Minibinder design against a Methyloversatilis peptide ABC transporter substrate-binding protein

Target sequence, possibly a single domain of the protein: MTTRIPEADWRRLSTLKPVALERLCNRILEELMLVAQSEDTSHERYLSIFKLIEDRDKQIALTFDGLSRSNALFKLTEMRRENLLTDQEFAEFSDETQRIVSRML

Starting binder, 93 residues: MTEAERIKARLKEEGLREIDAYIEAVEKEAETPEELAIVAKIKDEKRMFREHMDFIAPEDLPTLKALYRYYVARSGSLYEELMRKAEKRRRAQ

This is the structural model for those sequences.
Amino acid sequence: MTTRIPEADWRRLSTLKPVALERLCNRILEELMLVAQSEDTSHERYLSIFKLIEDRDKQIALTFDGLSRSNALFKLTEMRRENLLTDQEFAEFSDETQRIVSRML
Amino acid sequence: MTEAERIKARLKEEGLREIDAYIEAVEKEAETPEELAIVAKIKDEKRMFREHMDFIAPEDLPTLKALYRYYVARSGSLYEELMRKAEKRRRAQ
């Protein structure tokens, strides 16, 4: 089965990975700030932040850890599902890669 | 069947079972449109989990484990959100 990413798309994904990670981390930090400033008690806010970090660490691990050519299409799909890539950035992947990823969304 | 294939099959089966348990629980409690939307979200998470587990090669065990951990935890968080809303609704009655 041809689930392997084309080499040009692999290089494009490798370039975009740190950009997408930075975007996710910024989003997470914004979420944390909102929770920290919410109207809950200090103890409740602390517990919510702890759970949020735990949940988002799983998301980061799934999306970015161990990126390889063999899992590249899956990880690209996760980046797209979470809106970590712009439409313009996604459009620069090959038509086949865009089709495979869009079907998995 | 290789050891990797056996581990993948087990992770997939356990993950689907855990997510199904969340779905069964929320279906018994959900009443409002907002709560029903959460049920639909968990069902979509189940579909995504199944498809992604099928897509990832058995040799990529770290990714398979990350899939399991993420989707089961996310489904659990949606379950907790629904139960909190249902409890608040019951107290307002």

The site was mostly helical, with the target's nonpolar Leu62, Leu73, Phe74 and Met104 lying among charged residues such as Asp55, Lys58, Glu78 and Arg81. The binder met it with helices 2 and 3 and the connecting loop. All structures and effects described here are computational predictions, untested at the bench. Each step mutated the current lead, initially the starting binder.

1. I56M left predicted affinity about the same. In the binder's loop, Ile56 had rested on target Phe74. Methionine kept that contact and reached target Asn71, while binder Phe55 lost target Thr3. Another nonpolar side chain seemed acceptable here, but the mutation was not kept.

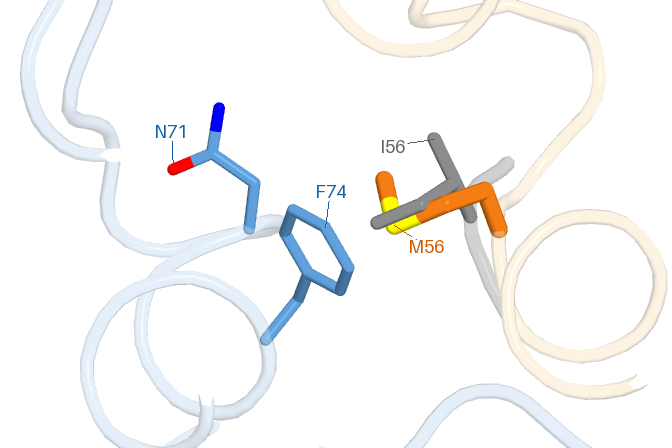
I56M beside target Asn71 and Phe74, with the old side chain gray, the new one orange and target residues blue. Here and below, any dashes link polar atoms that lie close in one sampled model; the text follows the consensus of the predictions, so the two can differ.

2. F55Y+Y70I was predicted to bind far worse. On binder helix 2, Phe55 had nestled among target Thr3, Leu73, Phe74 and Met104; on helix 3, Tyr70 had covered target Lys58, Gln59 and Leu62. The variant could not be placed reliably, so its contacts and each mutation's share of the loss were unknown.

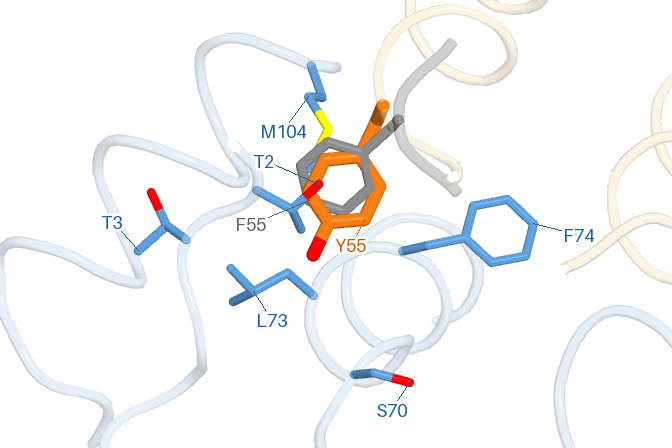
F55Y with target Thr3, Leu73, Phe74 and Met104.

3. With E45L+Y70R, predicted affinity decreased sharply. Leucine removed the charge that had paired binder Glu45 with target Arg81, and arginine replaced the binder's Tyr70 ring with a positive group near target Lys58. Either could have been electrostatically costly, but the binding geometry was too uncertain to tell.

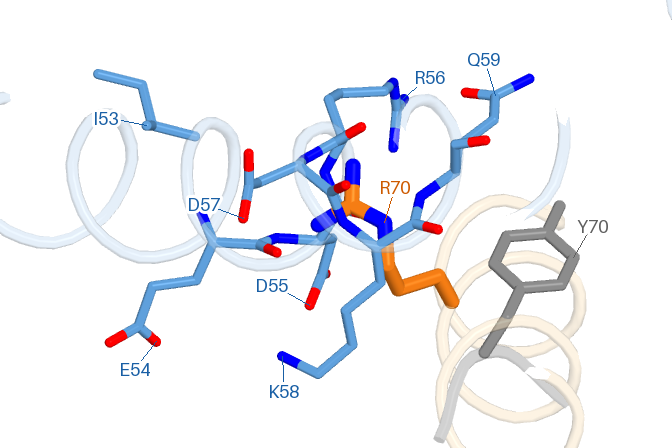
Y70R laid onto the earlier design's pose, with target residues including Asp55, Lys58 and Gln59.

4. The predicted effect of M48F+D60G was roughly neutral, and the current lead stood. Binder Phe48 lay against target Arg81 as methionine had. Glycine gave up the loop's hydrogen bond to target Asn71, and binder Phe55 lost target Thr3. That bond appeared dispensable, unless the new ring compensated for it.

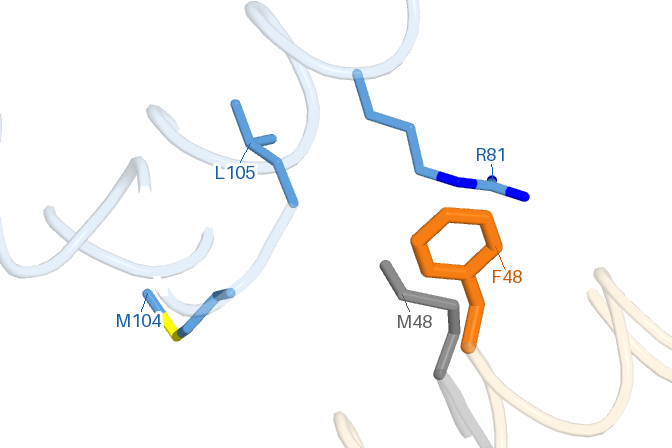
M48F near target Arg81, Met104 and Leu105.

5. L67P was predicted to bind about as well and was not adopted. Binder Leu67 had touched target Leu62 and Phe74; proline retained only Phe74. The binder shifted, taking its Phe55, Ile56 and Thr63 off that ring but gaining contacts with target Thr77, Arg81 and Ile100. These may have offset the losses and proline's usual cost within a helix.

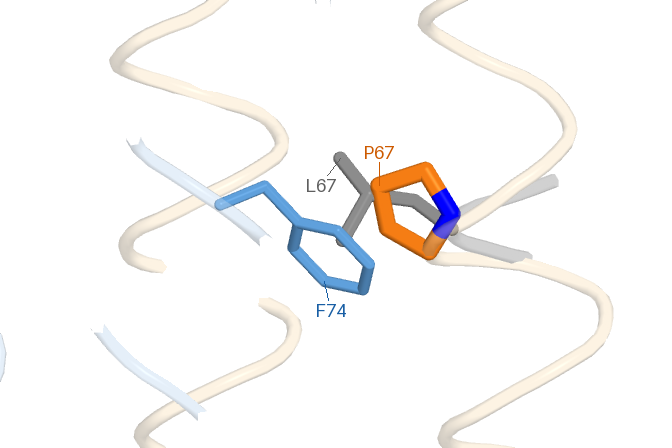
L67P and target Phe74, with the old binder laid onto the new pose.

6. Predicted affinity was lower for F55Y+L67F. Both original binder residues had contacted target Phe74, and both replacements were larger. Crowding around that ring was plausible, though no dependable model of the complex was available to show it.

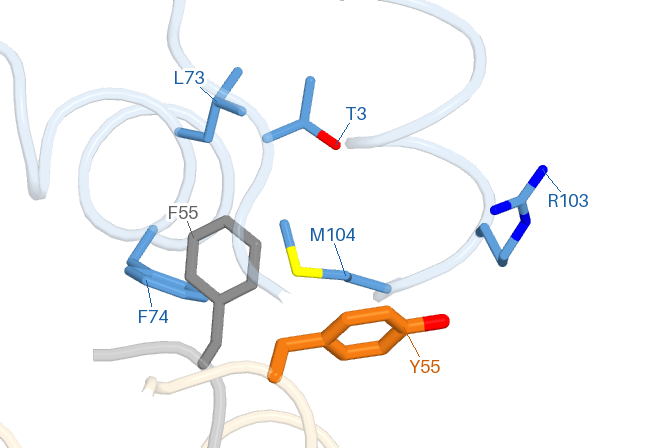
F55Y among target Thr3, Leu73, Phe74, Arg103 and Met104.

7. F55Y+L67R had a negative predicted effect, again with uncertain placement. It introduced a hydroxyl and a charge where binder Phe55 and Leu67 had met largely nonpolar surface. Every variant containing F55Y had fared poorly, which cast suspicion on the hydroxyl, but none tested it alone.

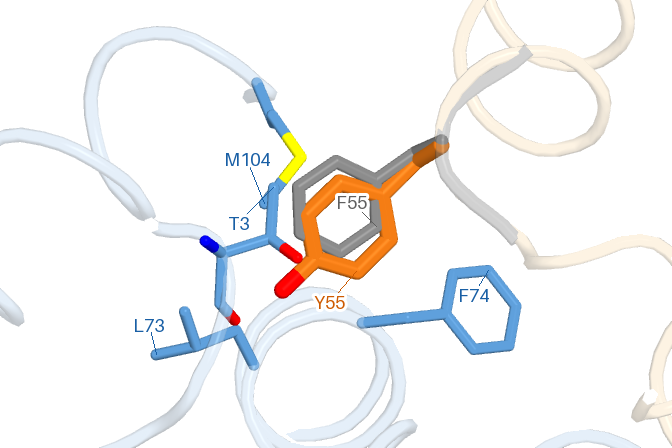
F55Y overlaid on the earlier design's pose, beside target Thr3, Leu73, Phe74 and Met104.

8. H52Y+A66Q was predicted to bind better and became the current lead. Binder His52 had touched target Phe74 and hydrogen-bonded to Glu78; tyrosine spanned target Phe74 and Thr77 and bonded to Arg81. Binder Gln66 preserved alanine's contact with target Leu62, adding Ala61 and a hydrogen bond to Lys75. Longer side chains with polar tips seemed to suit this mixed surface, although their contributions could not be separated.

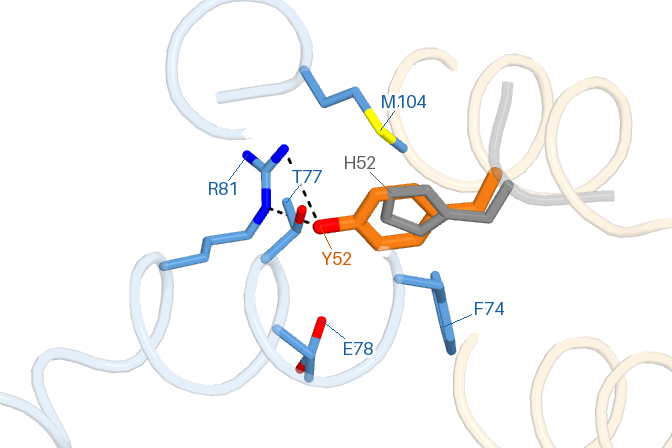
H52Y facing target Phe74, Thr77, Glu78, Arg81 and Met104.

9. Y70M+E80L decreased predicted affinity. Binder Met70 reached the same target residues as tyrosine, namely Lys58, Gln59 and Leu62, while Leu80 lost glutamate's marginal contact with target Lys51. The contacts explained little; the missing ring or the missing negative charge may have mattered.

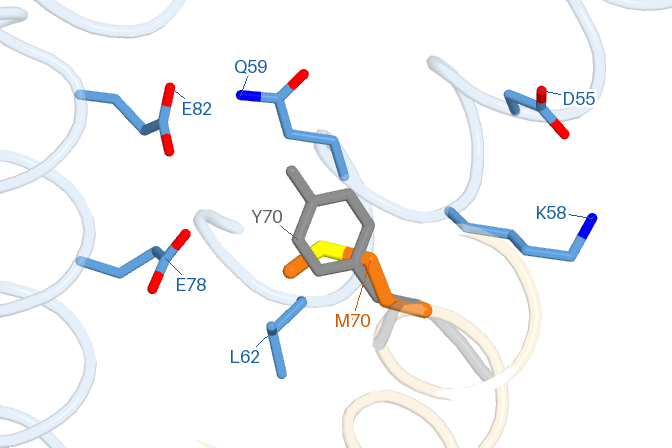
Y70M with target residues including Lys58, Gln59 and Leu62.

10. Y70H was predicted to bind worse. Histidine held on to target Leu62 but no longer reached Lys58 or Gln59. Gains elsewhere, including a salt bridge from binder Asp44 to target Arg81, did not make up the difference. This single mutation suggested that tyrosine's larger ring was valuable for covering that stretch of target helix.

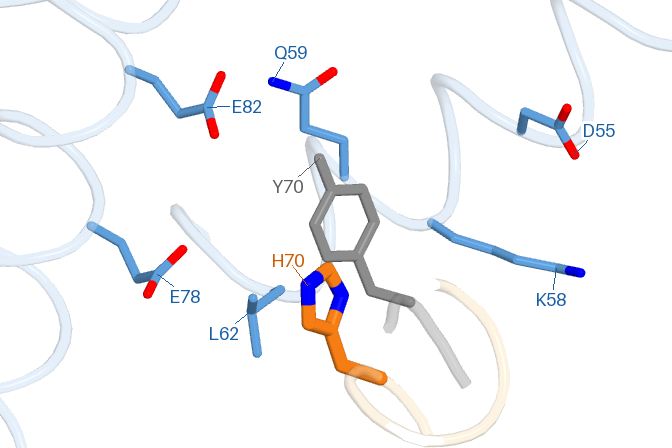
Y70H shown with target Asp55, Lys58, Gln59 and Leu62.

11. For L67G+E80Q, the predicted effect was negative. Binder Gly67 only grazed target Leu62, where leucine had engaged both Leu62 and Phe74; binder position 80 stayed marginal at target Lys51. The binder moved, forming salt bridges to target Arg81 but losing contacts with Asn71, Phe74 and Thr77. Lost bulk alone was an incomplete explanation, since proline had been tolerated; glycine's flexibility or the charge change may have contributed.

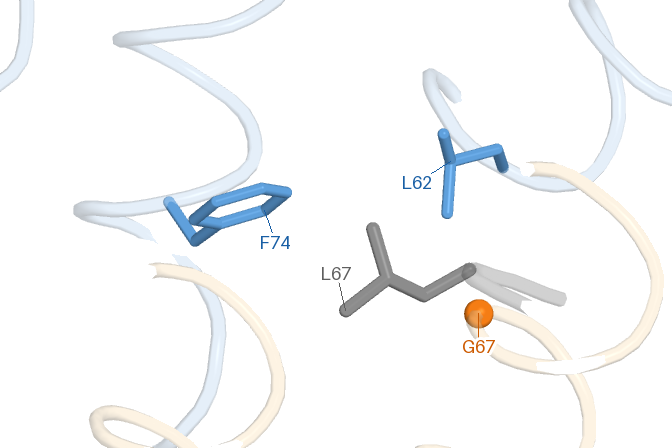
L67G opposite target Leu62 and Phe74.

12. Predicted affinity decreased with I56E. Unlike isoleucine, glutamate found no stable partner, and binder Phe55 and Thr63 also came away from target Phe74. New salt bridges to target Arg81 and Asp40 did not compensate. Together with the neutral I56M, this implied that the loop position needed a nonpolar side chain.

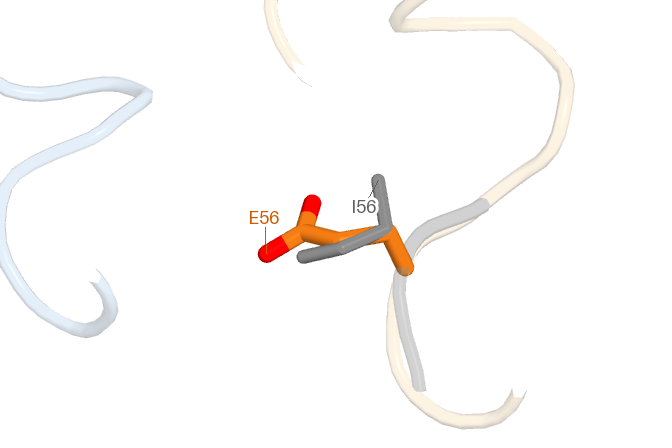
I56E with the old binder laid onto the new pose and no target residue near enough to draw.

13. R74I was predicted to bind far better and was carried forward. On binder helix 3, Arg74 had sat near target Arg56, positive against positive. Isoleucine instead rested against target Asp55, and relief of repulsion was the likely benefit. Binder Asp44 and Glu45 also gained salt bridges to target Arg81, although binder Lys41 now approached that like charge and some contacts with target Leu62, Asn71 and Lys75 lapsed.

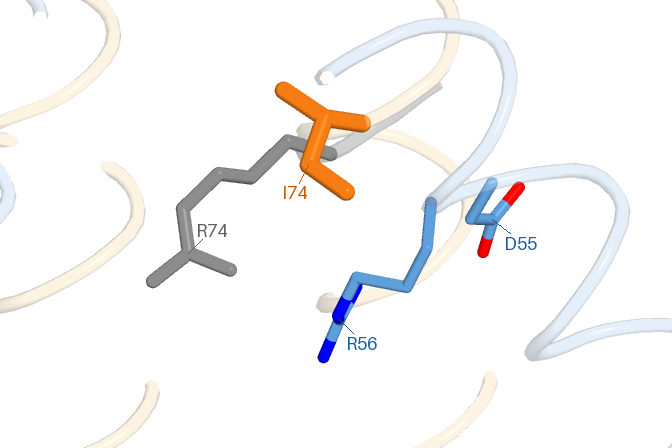
R74I next to target Asp55 and Arg56.

14. I56S+I74H gave much lower predicted affinity. Binder Ile56 had touched target Phe74, and binder Ile74 target Asp55; neither replacement held a lasting contact. Binder Phe55 also left target Phe74. That echoed I56E, though histidine could have shared responsibility.

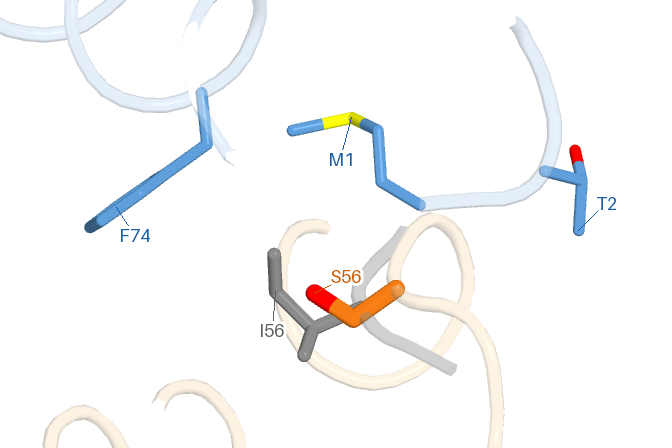
I56S with target Met1, Thr2 and Phe74.

15. The predicted effect of F55I+K88G was negative. Binder Ile55 retained target Phe74 and Met104 but traded Thr3 and Leu73 for Met1. Binder Lys88 had only brushed target Asp40, so loss of the ring seemed the likelier cause, although glycine might also have loosened helix 3.

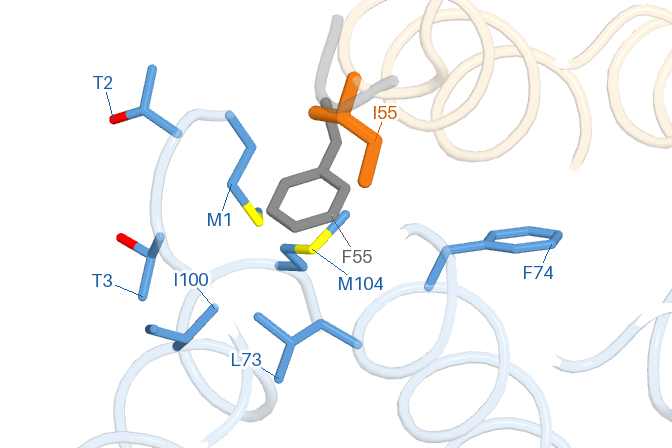
F55I among target residues including Met1, Leu73, Phe74 and Met104.

16. K41W+Y70L was predicted to bind much worse. Binder Trp41 removed a positive charge near target Arg81 and touched target Arg56, but binder Leu70 kept only Leu62 of tyrosine's target partners. The reduced coverage resembled Y70H, though a cost from the bulky tryptophan could not be excluded.

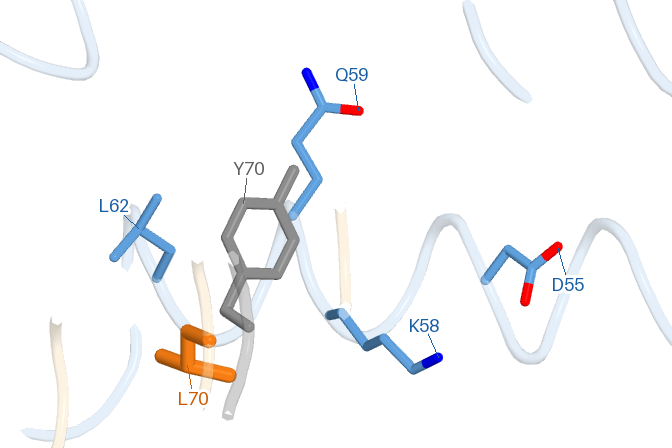
Y70L alongside target Asp55, Lys58, Gln59 and Leu62.

17. With Y52I+E80Q, predicted affinity decreased greatly. In the current lead, binder Tyr52 lay against target Phe74, Thr77, Glu78 and Met104, hydrogen-bonding to the side chain and backbone of Glu78. Isoleucine lost those bonds along with target Thr77 and Met104. This probably outweighed binder Gln80's loss of a faint contact with target Lys51, but neither mutation was isolated.

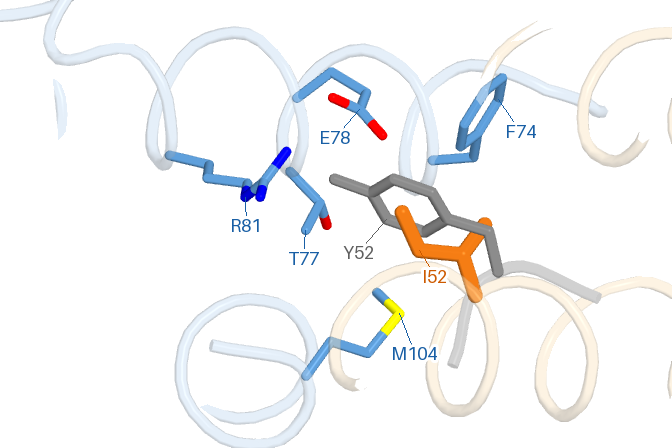
Y52I facing target Phe74, Thr77, Glu78, Arg81 and Met104.

18. Predicted affinity was higher for E51I+L67I, which became the current lead. Binder Glu51 had scarcely reached target Met104, whereas isoleucine settled against it. Binder Leu67 had by then touched only target Phe74; isoleucine bridged it and target Leu62. Hydrogen bonds to target Asn71 and Lys75 returned, while binder Ile74 left target Asp55. Either mutation or both may have improved the nonpolar fit.

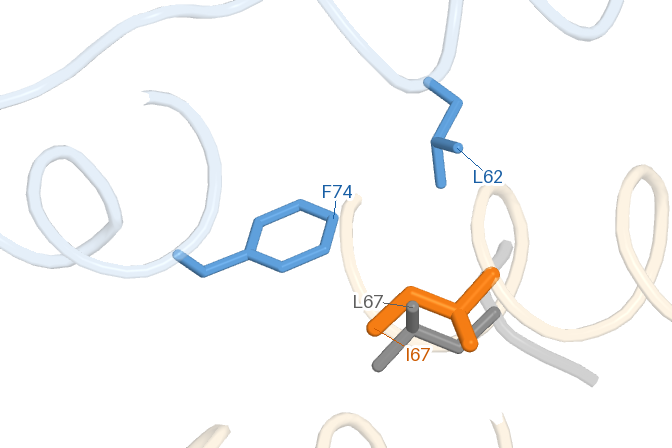
L67I beside target Leu62 and Phe74.

The best design carried E51I+H52Y+A66Q+L67I+R74I and was predicted to bind far better than the start, with a confidently modelled interface.

Final sequence: MTEAERIKARLKEEGLREIDAYIEAVEKEAETPEELAIVAKIKDEKRMFRIYMDFIAPEDLPTLKQIYRYYVAISGSLYEELMRKAEKRRRAQ

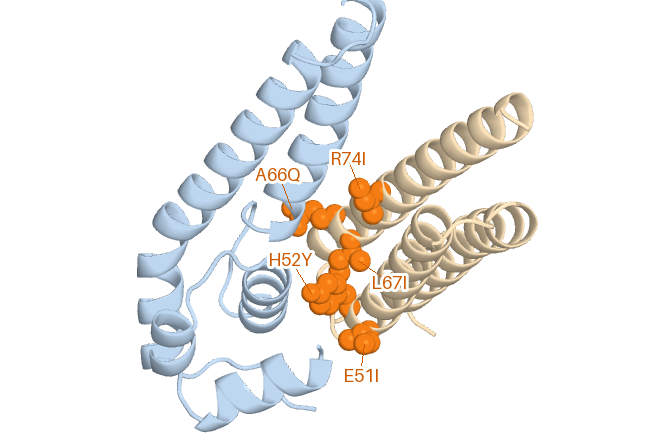
The final complex, with the target pale blue, the binder pale orange and side chains that differ from the start as orange spheres.

The predictions favored a nonpolar cluster around target Phe74, extending to Leu62 and Met104. In the binder, that meant phenylalanine at 55, isoleucine or methionine at 56, and isoleucines at 51 and 67, which were tested only together. Tyrosine was preferred at binder position 52, where it combined broad packing with a hydrogen bond to target Glu78, and at 70, where it covered target Lys58, Gln59 and Leu62.

Around this core, the favored design supplied polar partners. Binder Asp44 and Glu45 paired with target Arg81, while hydrogen bonds linked binder Thr63 to target Asn71, binder Gln66 to target Lys75 and nearby backbone, and binder Tyr71 to target Glu78 and Arg81. Binder position 74 did best as isoleucine, apparently more for shedding a charge than for any lasting contact. The clearest things to avoid were a positive charge there near target Arg56, an acidic side chain at binder position 56 and a smaller ring at 70. Paired mutations also argued, less directly, against replacing binder Tyr52 or Phe55 and against glycine, arginine or phenylalanine at 67.